# Antibody design against a turtle pyrin domain-containing protein

The target was a pyrin domain-containing protein from Cryptodira, possibly just one domain of it. The antibody Fv sat on a mostly helical surface with adjoining loops, where charged and aromatic side chains mingled. All structures and binding effects here were computed, and however plausible, none was measured.

Target sequence: MAKTLRDRLLDTIRELGESDLKMFKDKLNNFQPKPGFNSIRWGELERADAVEITRLLVNYYEQDYAVEVARKVLEDMDKKNLAHNLFQATEKGE

Starting Fv, the first lead: VH: QVQLVQSGAEVKKPGSSVKVSCKASGGTSNLGVIGWVRQAPGQGLEWVGSVYTFSGVTNYARKFQGRVTITADKSSNIAYMELTSLRFEDTAVYYCARIRLALSSSDSSSISYVMDVWGQGTTVTVSS VL: QSALTQPPSASGSPGQSVTISCTGTYNDVEKLGGVSWYQQHAGKVPKLMIFEVKKRASGVPDRFSGSKSGNTASLTVSGLQAEDEADYYCSSYDDTTWTFVFGGGTKLTVL

A model of the two together, with the target as the first chain:
């Protein structure tokens, strides 16, 4: 199925269980983005669900970089299977 | 589907400036991330810099730091590259290109980007 | 400062295979996560052929293939055809400086 990068990001974050989601938010809050971008503040992340986290990532980092940031956070969490799923080819993303 | 159309050729004197435009059209048409690459006559491709069009975040190759300004107007889907204090060696074709994540199979763990759509190029000639 | 080194030229006869190398300084090819290859015919714009070392871009014939060993990426053109005569550039993205680097280019001549 062809999905947008935003849709793939949401699907990946939804697969996190409650404790993994909490760790994802913590790692994302502490993530050091490339110069010119800002870290997402804890006050926005603390109560966020997967939909809200996806929106924050895309709004802070734009679509492509948001996927890179999410992948790096997942790898930092030792969630390599989920990190790799974000990079399925667009022509074959079905 | 997405096309990048650049402004026309320019002839400039040394010490002046040039501003090249790059407009996205067709398809989903947002610019996303736009990069600029130049090619002097008979030479290879050279990275100039890029802009994230929603945020305005830029990165410039060190060689052009201080002389280049890359901007975007996301409402019109136009990116711009301005190069100041032009020299004879700035004579080149200047390309814009859309930068996308390299979407790959699960057997790659690395982060990479590609230039998948290129503008037609804008010839800038610096002569006295 | 990363640099990608390519031979300035390569040649082959129709039907043969030719391989163009792209060698980084230090571990650039391994660290950069993926080498891309661009084809440029004379007077034309560059076209993405290969990304992430070995993935073909849409519409690229399967006679174009990529590989990597150590700090060297390779583009192989098998079943060489006259229209393969072009300049070929390797490129990679450096995510520590957020810049692209290009090799110097290889002029492929079909004899």
């Amino acid at each position: 199925m062809a999905k947008t990068l935003r849709d793939r990001l949401l699907d990946t974050i939804r697969e996190l269980g409650e404790s993994d989601l909490k760790m994802f938010k913590d790692k994302l809050n502490n993530f050091q983005p490339k110069p010119g971008f800002n870290s997402i503040r804890w006050g926005e992340l603390e109560r966020a669900d997967a939909v809200e986290i996806t929106r924050l990532l895309v709004n802070y980092y734009e679509q492509d970089y948001a996927v890179e940031v999410a992948r790096k956070v997942l790898e930092d969490m030792d969630k390599k299977n989920l990190a790799h799923n974000l990079f399925q080819a667009t022509e074959k993303g079905e | 589907q997405v096309q990048l159309v650049q402004s026309g050729a320019e002839v400039k004197k040394p010490g002046s400036s040039v501003k090249v435009s790059c407009k996205a059209s067709g398809g989903t048409s947002n610019l996303g991330v736009i990069g600029w690459v130049r090619q002097a006559p008979g030479q290879g491709l050279e990275w100039v810099g890029s802009v994230y069009t929603f945020s305005g975040v830029t990165n410039y190759a060190r060689k052009f730091q201080g002389r280049v300004t890359i901007t975007a107007d996301k409402s019109s889907n136009i990116a711009y590259m301005e190069l100041t204090s032009l020299r004879f060696e700035d004579t080149a074709v200047y390309y814009c290109a859309r930068i996308r994540l390299a979407l790959s199979s699960s057997d790659s763990s690395s982060i990479s980007y590609v230039m998948d759509v290129w503008g037609q190029g804008t010839t800038v000639t610096v002569s006295s | 400062q990363s640099a990608l080194t390519q031979p300035p030229s390569a040649s082959g006869s129709p039907g043969q295979s030719v391989t163009i190398s792209c060698t980084g300084t230090y571990n650039d090819v391994e660290k950069l996560g993926g080498v891309s290859w661009y084809q440029q015919h004379a007077g034309k714009v560059p076209k993405l052929m290969i990304f992430e070392v070995k993935k073909r871009a849409s519409g690229v014939p399967d006679r174009f293939s990529g590989s990597k060993s150590g700090n060297t990426a390779s583009l192989t053109v098998s079943g060489l055809q006259a229209e393969d005569e072009a300049d070929y550039y390797c490129s990679s993205y450096d995510d520590t400086t957020w810049t692209f680097v290009f090799g110097g280019g290889t002029k492929l001549t079909v004899l």

Numbering is sequential along each chain. Antibody residues are marked HC (heavy chain) or LC (light chain); unmarked residues belong to the target.

## 1. HC Y52F + HC F54R

In CDR-H2, HC Tyr52 hydrogen-bonded to Lys34 and packed against it, Phe37 and Glu62; HC Phe54 rested on Glu62. Predicted affinity rose sharply, and this mutant became the current lead. HC Phe52 exchanged Lys34 for Tyr65, while HC Arg54 hydrogen-bonded to Asn59 and, through backbone, to Glu62. A plain ring may suit the aromatic patch, and arginine its acidic edge, but neither swap was isolated.

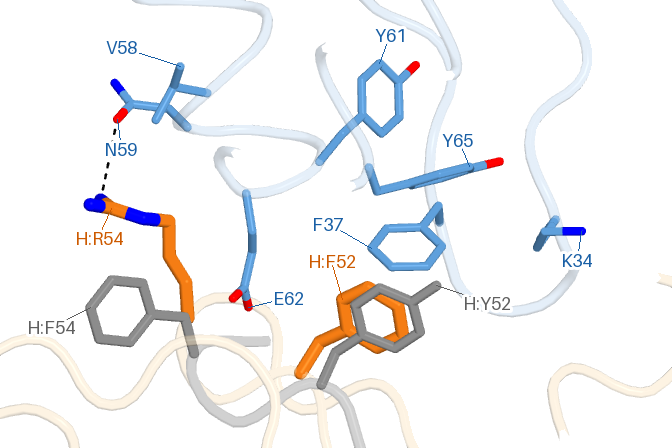
HC Y52F + HC F54R near Phe37, Asn59, Glu62 and Tyr65, with old side chains gray, new ones orange and target residues blue. Here and below, any dashes link polar atoms that lie close in one sampled model; the text goes by what most predictions agree on, which may be fewer bonds.

## 2. HC F52D + HC S106G + LC D95E

HC Phe52 lay against Phe37, Glu62 and Tyr65, HC Ser106 grazed His84, and LC Asp95 formed a salt bridge with Lys34. The mutant came out far behind in the prediction, with no reliable pose. Replacing a ring with a carboxylate beside Glu62 plausibly cost packing and added repulsion.

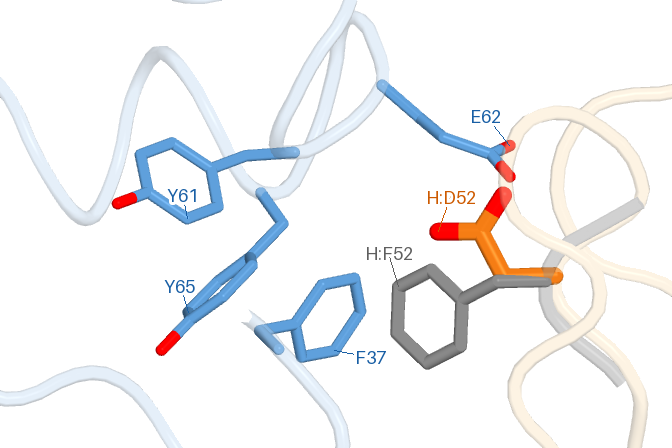
HC F52D, overlaid on the earlier pose, with Phe37, Glu62 and Tyr65.

## 3. HC V57L + HC L101Y + HC S109G

HC Val57 covered Gly36 and Phe37. In CDR-H3, HC Leu101 packed against Asp64, Val67 and Phe87, and HC Ser109 brushed Arg71. Predicted affinity fell steeply, and the binding orientation became uncertain. Either enlarged side chain may have crowded its site.

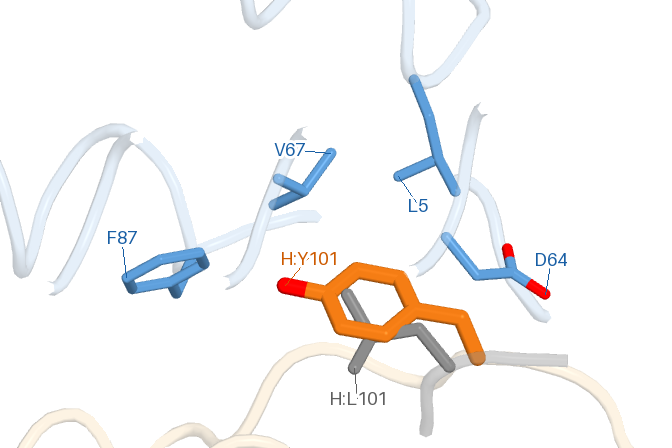
HC L101Y beside Asp64, Val67 and Phe87.

## 4. HC V33I + HC L103F + LC T97K

HC Val33 skimmed Glu62, HC Leu103 touched Leu5 and Phe87, and LC Thr97 had no lasting contact. Predicted binding was essentially unchanged, so the current lead stayed. HC Phe103 kept both partners and added Arg8, while the other new residues made little or no contact. Position 103 apparently had room for a ring here.

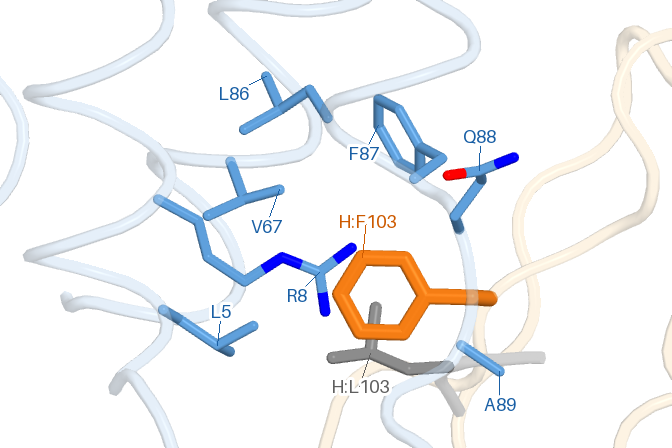
HC L103F among Leu5, Arg8 and Phe87.

## 5. HC L101M + HC S106T + HC S109G

HC Leu101 spanned Asp64, Val67 and Phe87; the serines lightly touched His84 and Arg71. The predicted effect was negative. HC Met101 kept the backbone hydrogen bond to Asp64 but left Phe87 for Glu68, and HC Thr106 lost contact. Forfeiting hydrophobic packing may have outweighed HC Gly109's new backbone bond to Arg71.

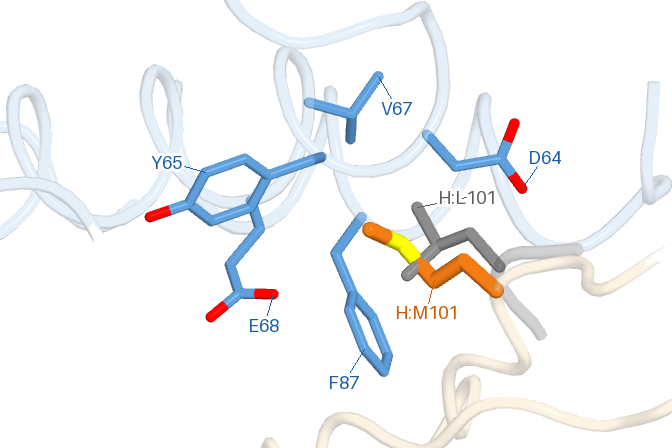
HC L101M with Val67, Glu68 and Phe87.

## 6. HC R54Y + HC V57L + HC I111Y

HC Arg54 engaged Asn59 and Glu62, HC Val57 met Gly36 and Phe37, and HC Ile111 lay on Glu68 and Phe87. These swaps were predicted to impair binding severely. No dependable pose emerged, leaving the cause open, although HC V57L had now accompanied this result twice.

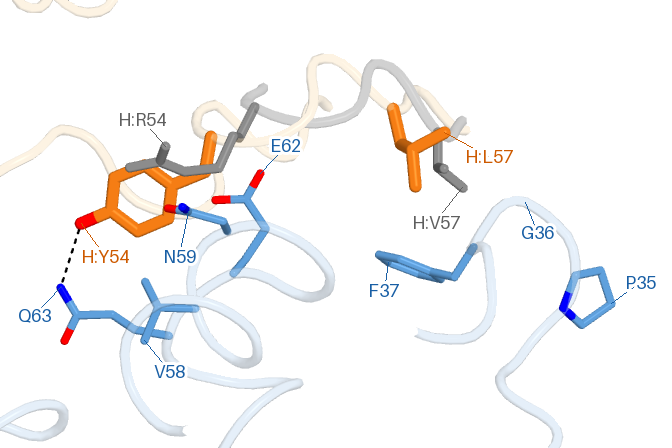
HC R54Y + HC V57L near Gly36, Phe37, Asn59 and Glu62.

## 7. HC L31G + HC S55Q + LC D95E

HC Leu31 had no steady partner, HC Ser55 made a backbone hydrogen bond to Glu62, and LC Asp95 paired with Lys34. Predicted affinity increased, making this the current lead. HC Gln55 packed against Phe37 and Glu62 and hydrogen-bonded to the Asn59 backbone, while HC Arg54 largely withdrew. LC Glu95 bridged to Lys72 instead of Lys34. Glutamine's longer reach may have helped, though the swaps share the credit.

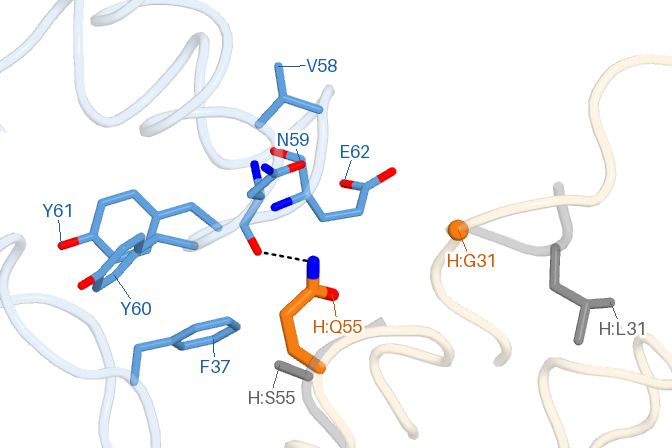
HC S55Q + HC L31G, shown with Phe37, Asn59 and Glu62.

## 8. HC V33I + HC V114Y + HC D116N

HC Val33 now packed against Glu62; HC Val114 and HC Asp116 made no consistent contact. The mutant came out ahead in the prediction and became the current lead. HC Ile33 stayed on Glu62, HC Gln55 gained Tyr60, and LC Trp98 gained Pro35. HC Tyr114 and HC Asn116 remained off the target, and HC V33I had appeared in a neutral mutant, so the gain may have been indirect.

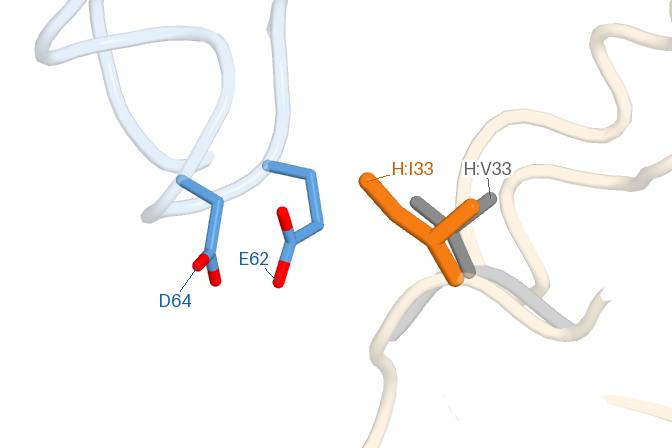
HC V33I next to Glu62 and Asp64.

## 9. HC R100D + HC L101Q

HC Arg100 formed a salt bridge with Asp64, and HC Leu101 covered Val67 and Phe87. The predicted effect was strongly negative, and the complex could not be placed reliably. Aspartate probably repelled Asp64, while polar glutamine would suit the hydrophobic patch poorly.

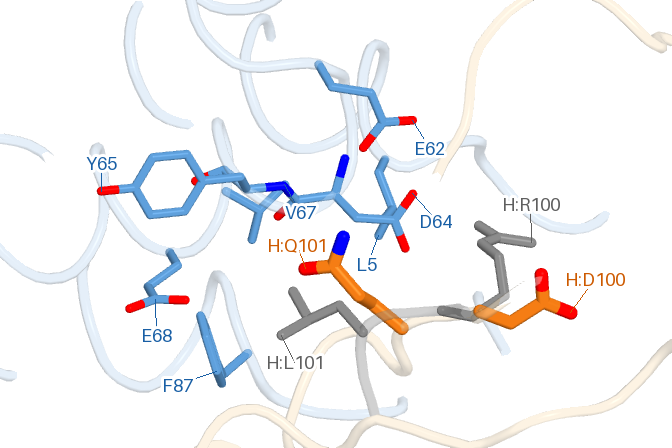
HC R100D + HC L101Q, overlaid on the earlier pose, with Asp64, Val67 and Phe87.

## 10. HC R54E + HC S106L

HC Arg54 only grazed Asn59, as HC Ser106 did His84. Predicted affinity decreased. HC Glu54 gained packing and a backbone hydrogen bond with Glu62 but brought like charges together, the likelier cost, since HC Leu106 still scarcely reached His84.

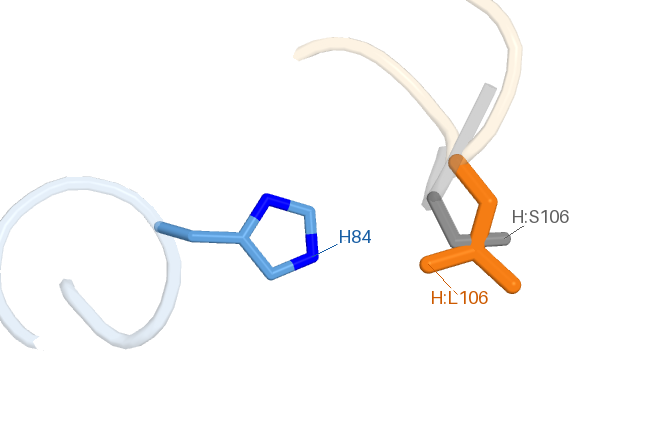
HC S106L near His84, with the old binder overlaid on the new pose.

## 11. HC I33R + HC S105G + HC Y113W

HC Ile33 rested on Glu62, HC Ser105 brushed Gln88, and HC Tyr113 hydrogen-bonded to Glu68. Predicted affinity dropped greatly. HC Arg33 found no salt bridge, and HC Trp113 gave up Glu68 to pack against Asp64 and Tyr65. Its bulk may explain why HC Phe52 lost Tyr65 and HC Leu101 lost Phe87.

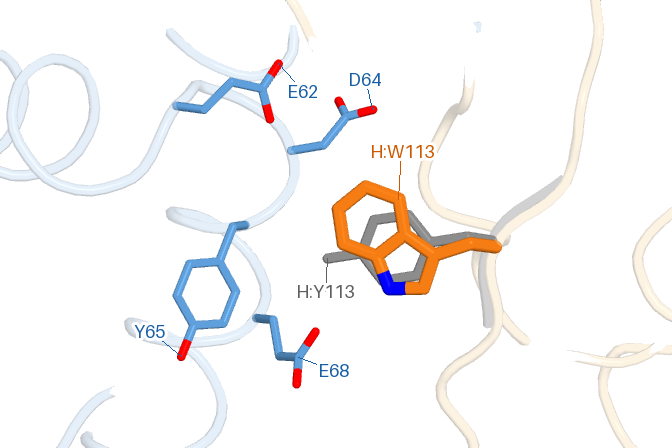
HC Y113W beside Asp64, Tyr65 and Glu68.

## 12. HC L103F + HC I111Y

HC Leu103 touched Leu5, Phe87 and Ala89; HC Ile111 touched Glu68, Arg71 and Phe87. The pair was predicted to impair binding heavily. The pose shifted, leaving HC Phe103 on Phe87 alone and HC Tyr111 on Glu68 alone. Because HC L103F had been tolerated earlier, the tyrosine, or both rings together, seemed responsible.

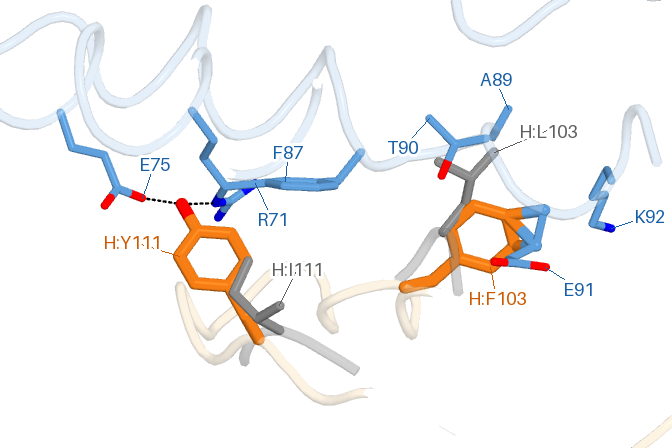
HC L103F + HC I111Y around Arg71, Phe87 and Ala89.

## 13. HC S106H + HC Y113R

HC Ser106 skimmed His84, and HC Tyr113 hydrogen-bonded to Glu68. This mutant finished well behind in the prediction. HC His106 stayed peripheral and HC Arg113 formed a salt bridge with Glu68, but HC Leu101 lost Phe87 and LC Tyr93 lost its Lys34 hydrogen bond. The tyrosine's shape may have mattered more than charge pairing.

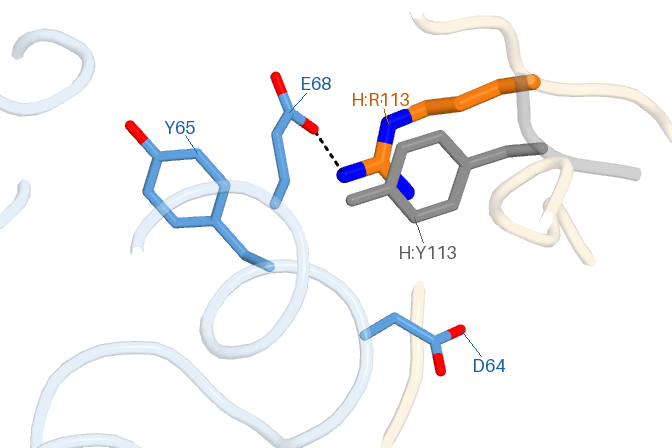
HC Y113R with Asp64, Tyr65 and Glu68.

## 14. HC R100Y + HC S104R + HC S109R

HC Arg100 paired with Asp64, HC Ser104 bonded backbone to backbone with Phe87, and HC Ser109 brushed Arg71. The decrease in predicted affinity was large. HC Arg104 preserved the backbone bond and HC Arg109 made one to Arg71, but HC Tyr100 hardly reached Asp64. The missing salt bridge was a likely cost.

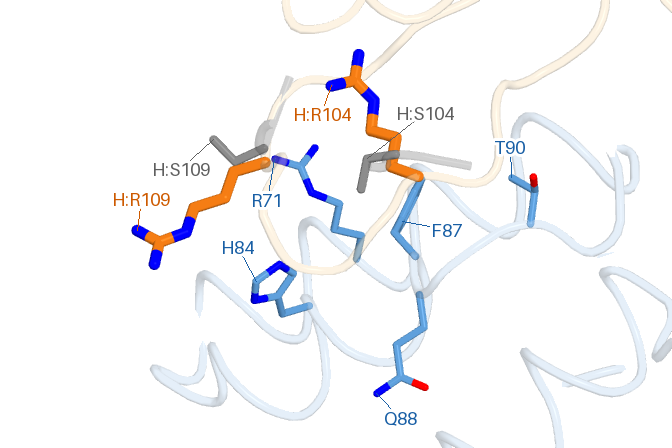
HC S104R + HC S109R near Arg71, His84 and Phe87.

## 15. HC I33N + HC L103W + HC I111S

HC Ile33 packed against Glu62, while HC Leu103 and HC Ile111 both met Phe87. Predicted affinity fell a long way, and no trustworthy pose remained. Serine probably offered too little packing, and tryptophan may have been too large.

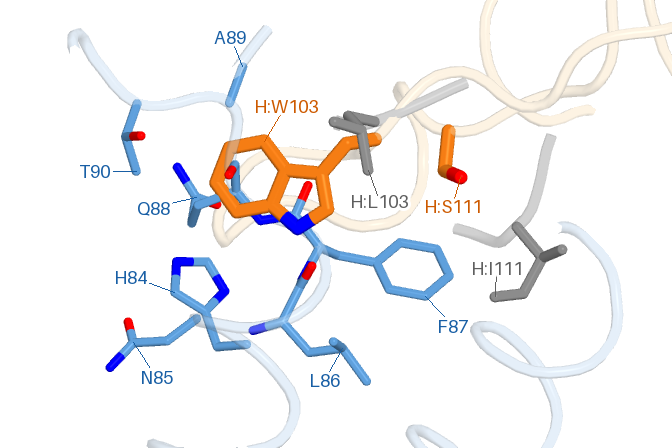
HC L103W + HC I111S, overlaid on the earlier pose, with His84, Phe87 and Ala89.

## 16. HC F52W + HC S106N + HC Y113H

HC Phe52 contacted Phe37, Glu62 and Tyr65, HC Ser106 grazed His84, and HC Tyr113 bonded to Glu68. The predicted effect was markedly negative, with the pose unresolved. Tryptophan may have overfilled its site, or histidine fallen short of Glu68.

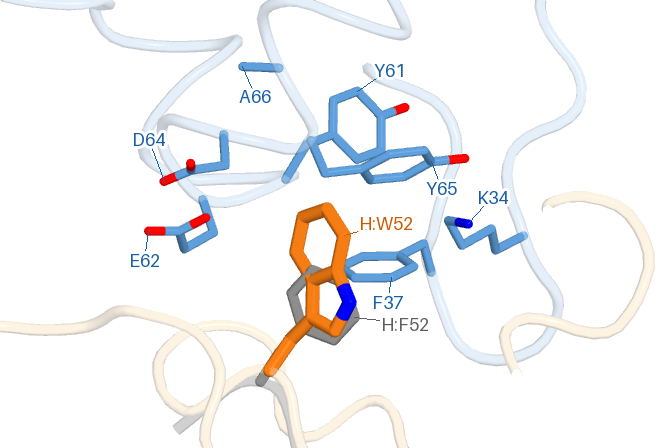
HC F52W, overlaid on the earlier pose, with Phe37, Glu62 and Tyr65.

## The final design and what the target favors

Mutant 8 was the best overall, with a confidently modelled interface and far better predicted binding than the start. It carried HC L31G + HC V33I + HC Y52F + HC F54R + HC S55Q + HC V114Y + HC D116N + LC D95E.

Final Fv: VH: QVQLVQSGAEVKKPGSSVKVSCKASGGTSNGGIIGWVRQAPGQGLEWVGSVFTRQGVTNYARKFQGRVTITADKSSNIAYMELTSLRFEDTAVYYCARIRLALSSSDSSSISYYMNVWGQGTTVTVSS VL: QSALTQPPSASGSPGQSVTISCTGTYNDVEKLGGVSWYQQHAGKVPKLMIFEVKKRASGVPDRFSGSKSGNTASLTVSGLQAEDEADYYCSSYDETTWTFVFGGGTKLTVL

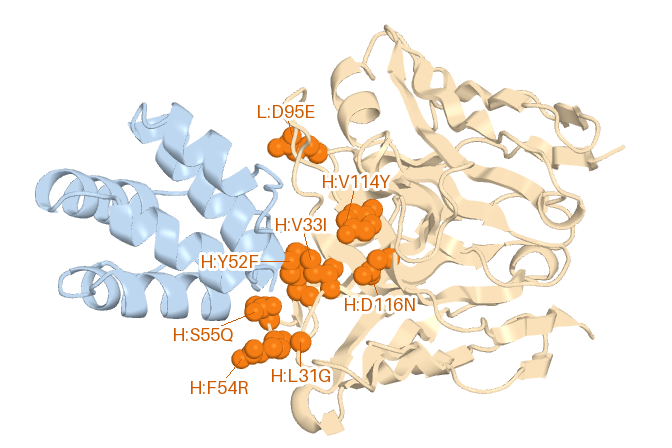
The final complex, with the target pale blue, the binder pale orange and side chains changed from the start as orange spheres.

Every mutant combined swaps, so preferences at single positions are inferences. Around Phe37 and Glu62, the predictions favored phenylalanine at HC 52, glutamine at HC 55 and compact hydrophobic residues at HC 33 and HC 57. Around Phe87, they favored HC Leu101, HC Leu103 and HC Ile111, alongside the backbone bond from HC Ser104.

The favored designs also kept HC Arg100 paired with Asp64 and HC Tyr113 bonded to Glu68. LC Tyr93 and LC Trp98 held the Lys34 loop, and an acid at LC 95 met a target lysine.

The predictions argued against placing acids near Glu62 or Asp64, enlarging HC 57, putting tryptophan at HC 52, and replacing HC Leu101, HC Ile111 or HC Tyr113. A new contact was a poor trade when the established packing on Phe87 was lost.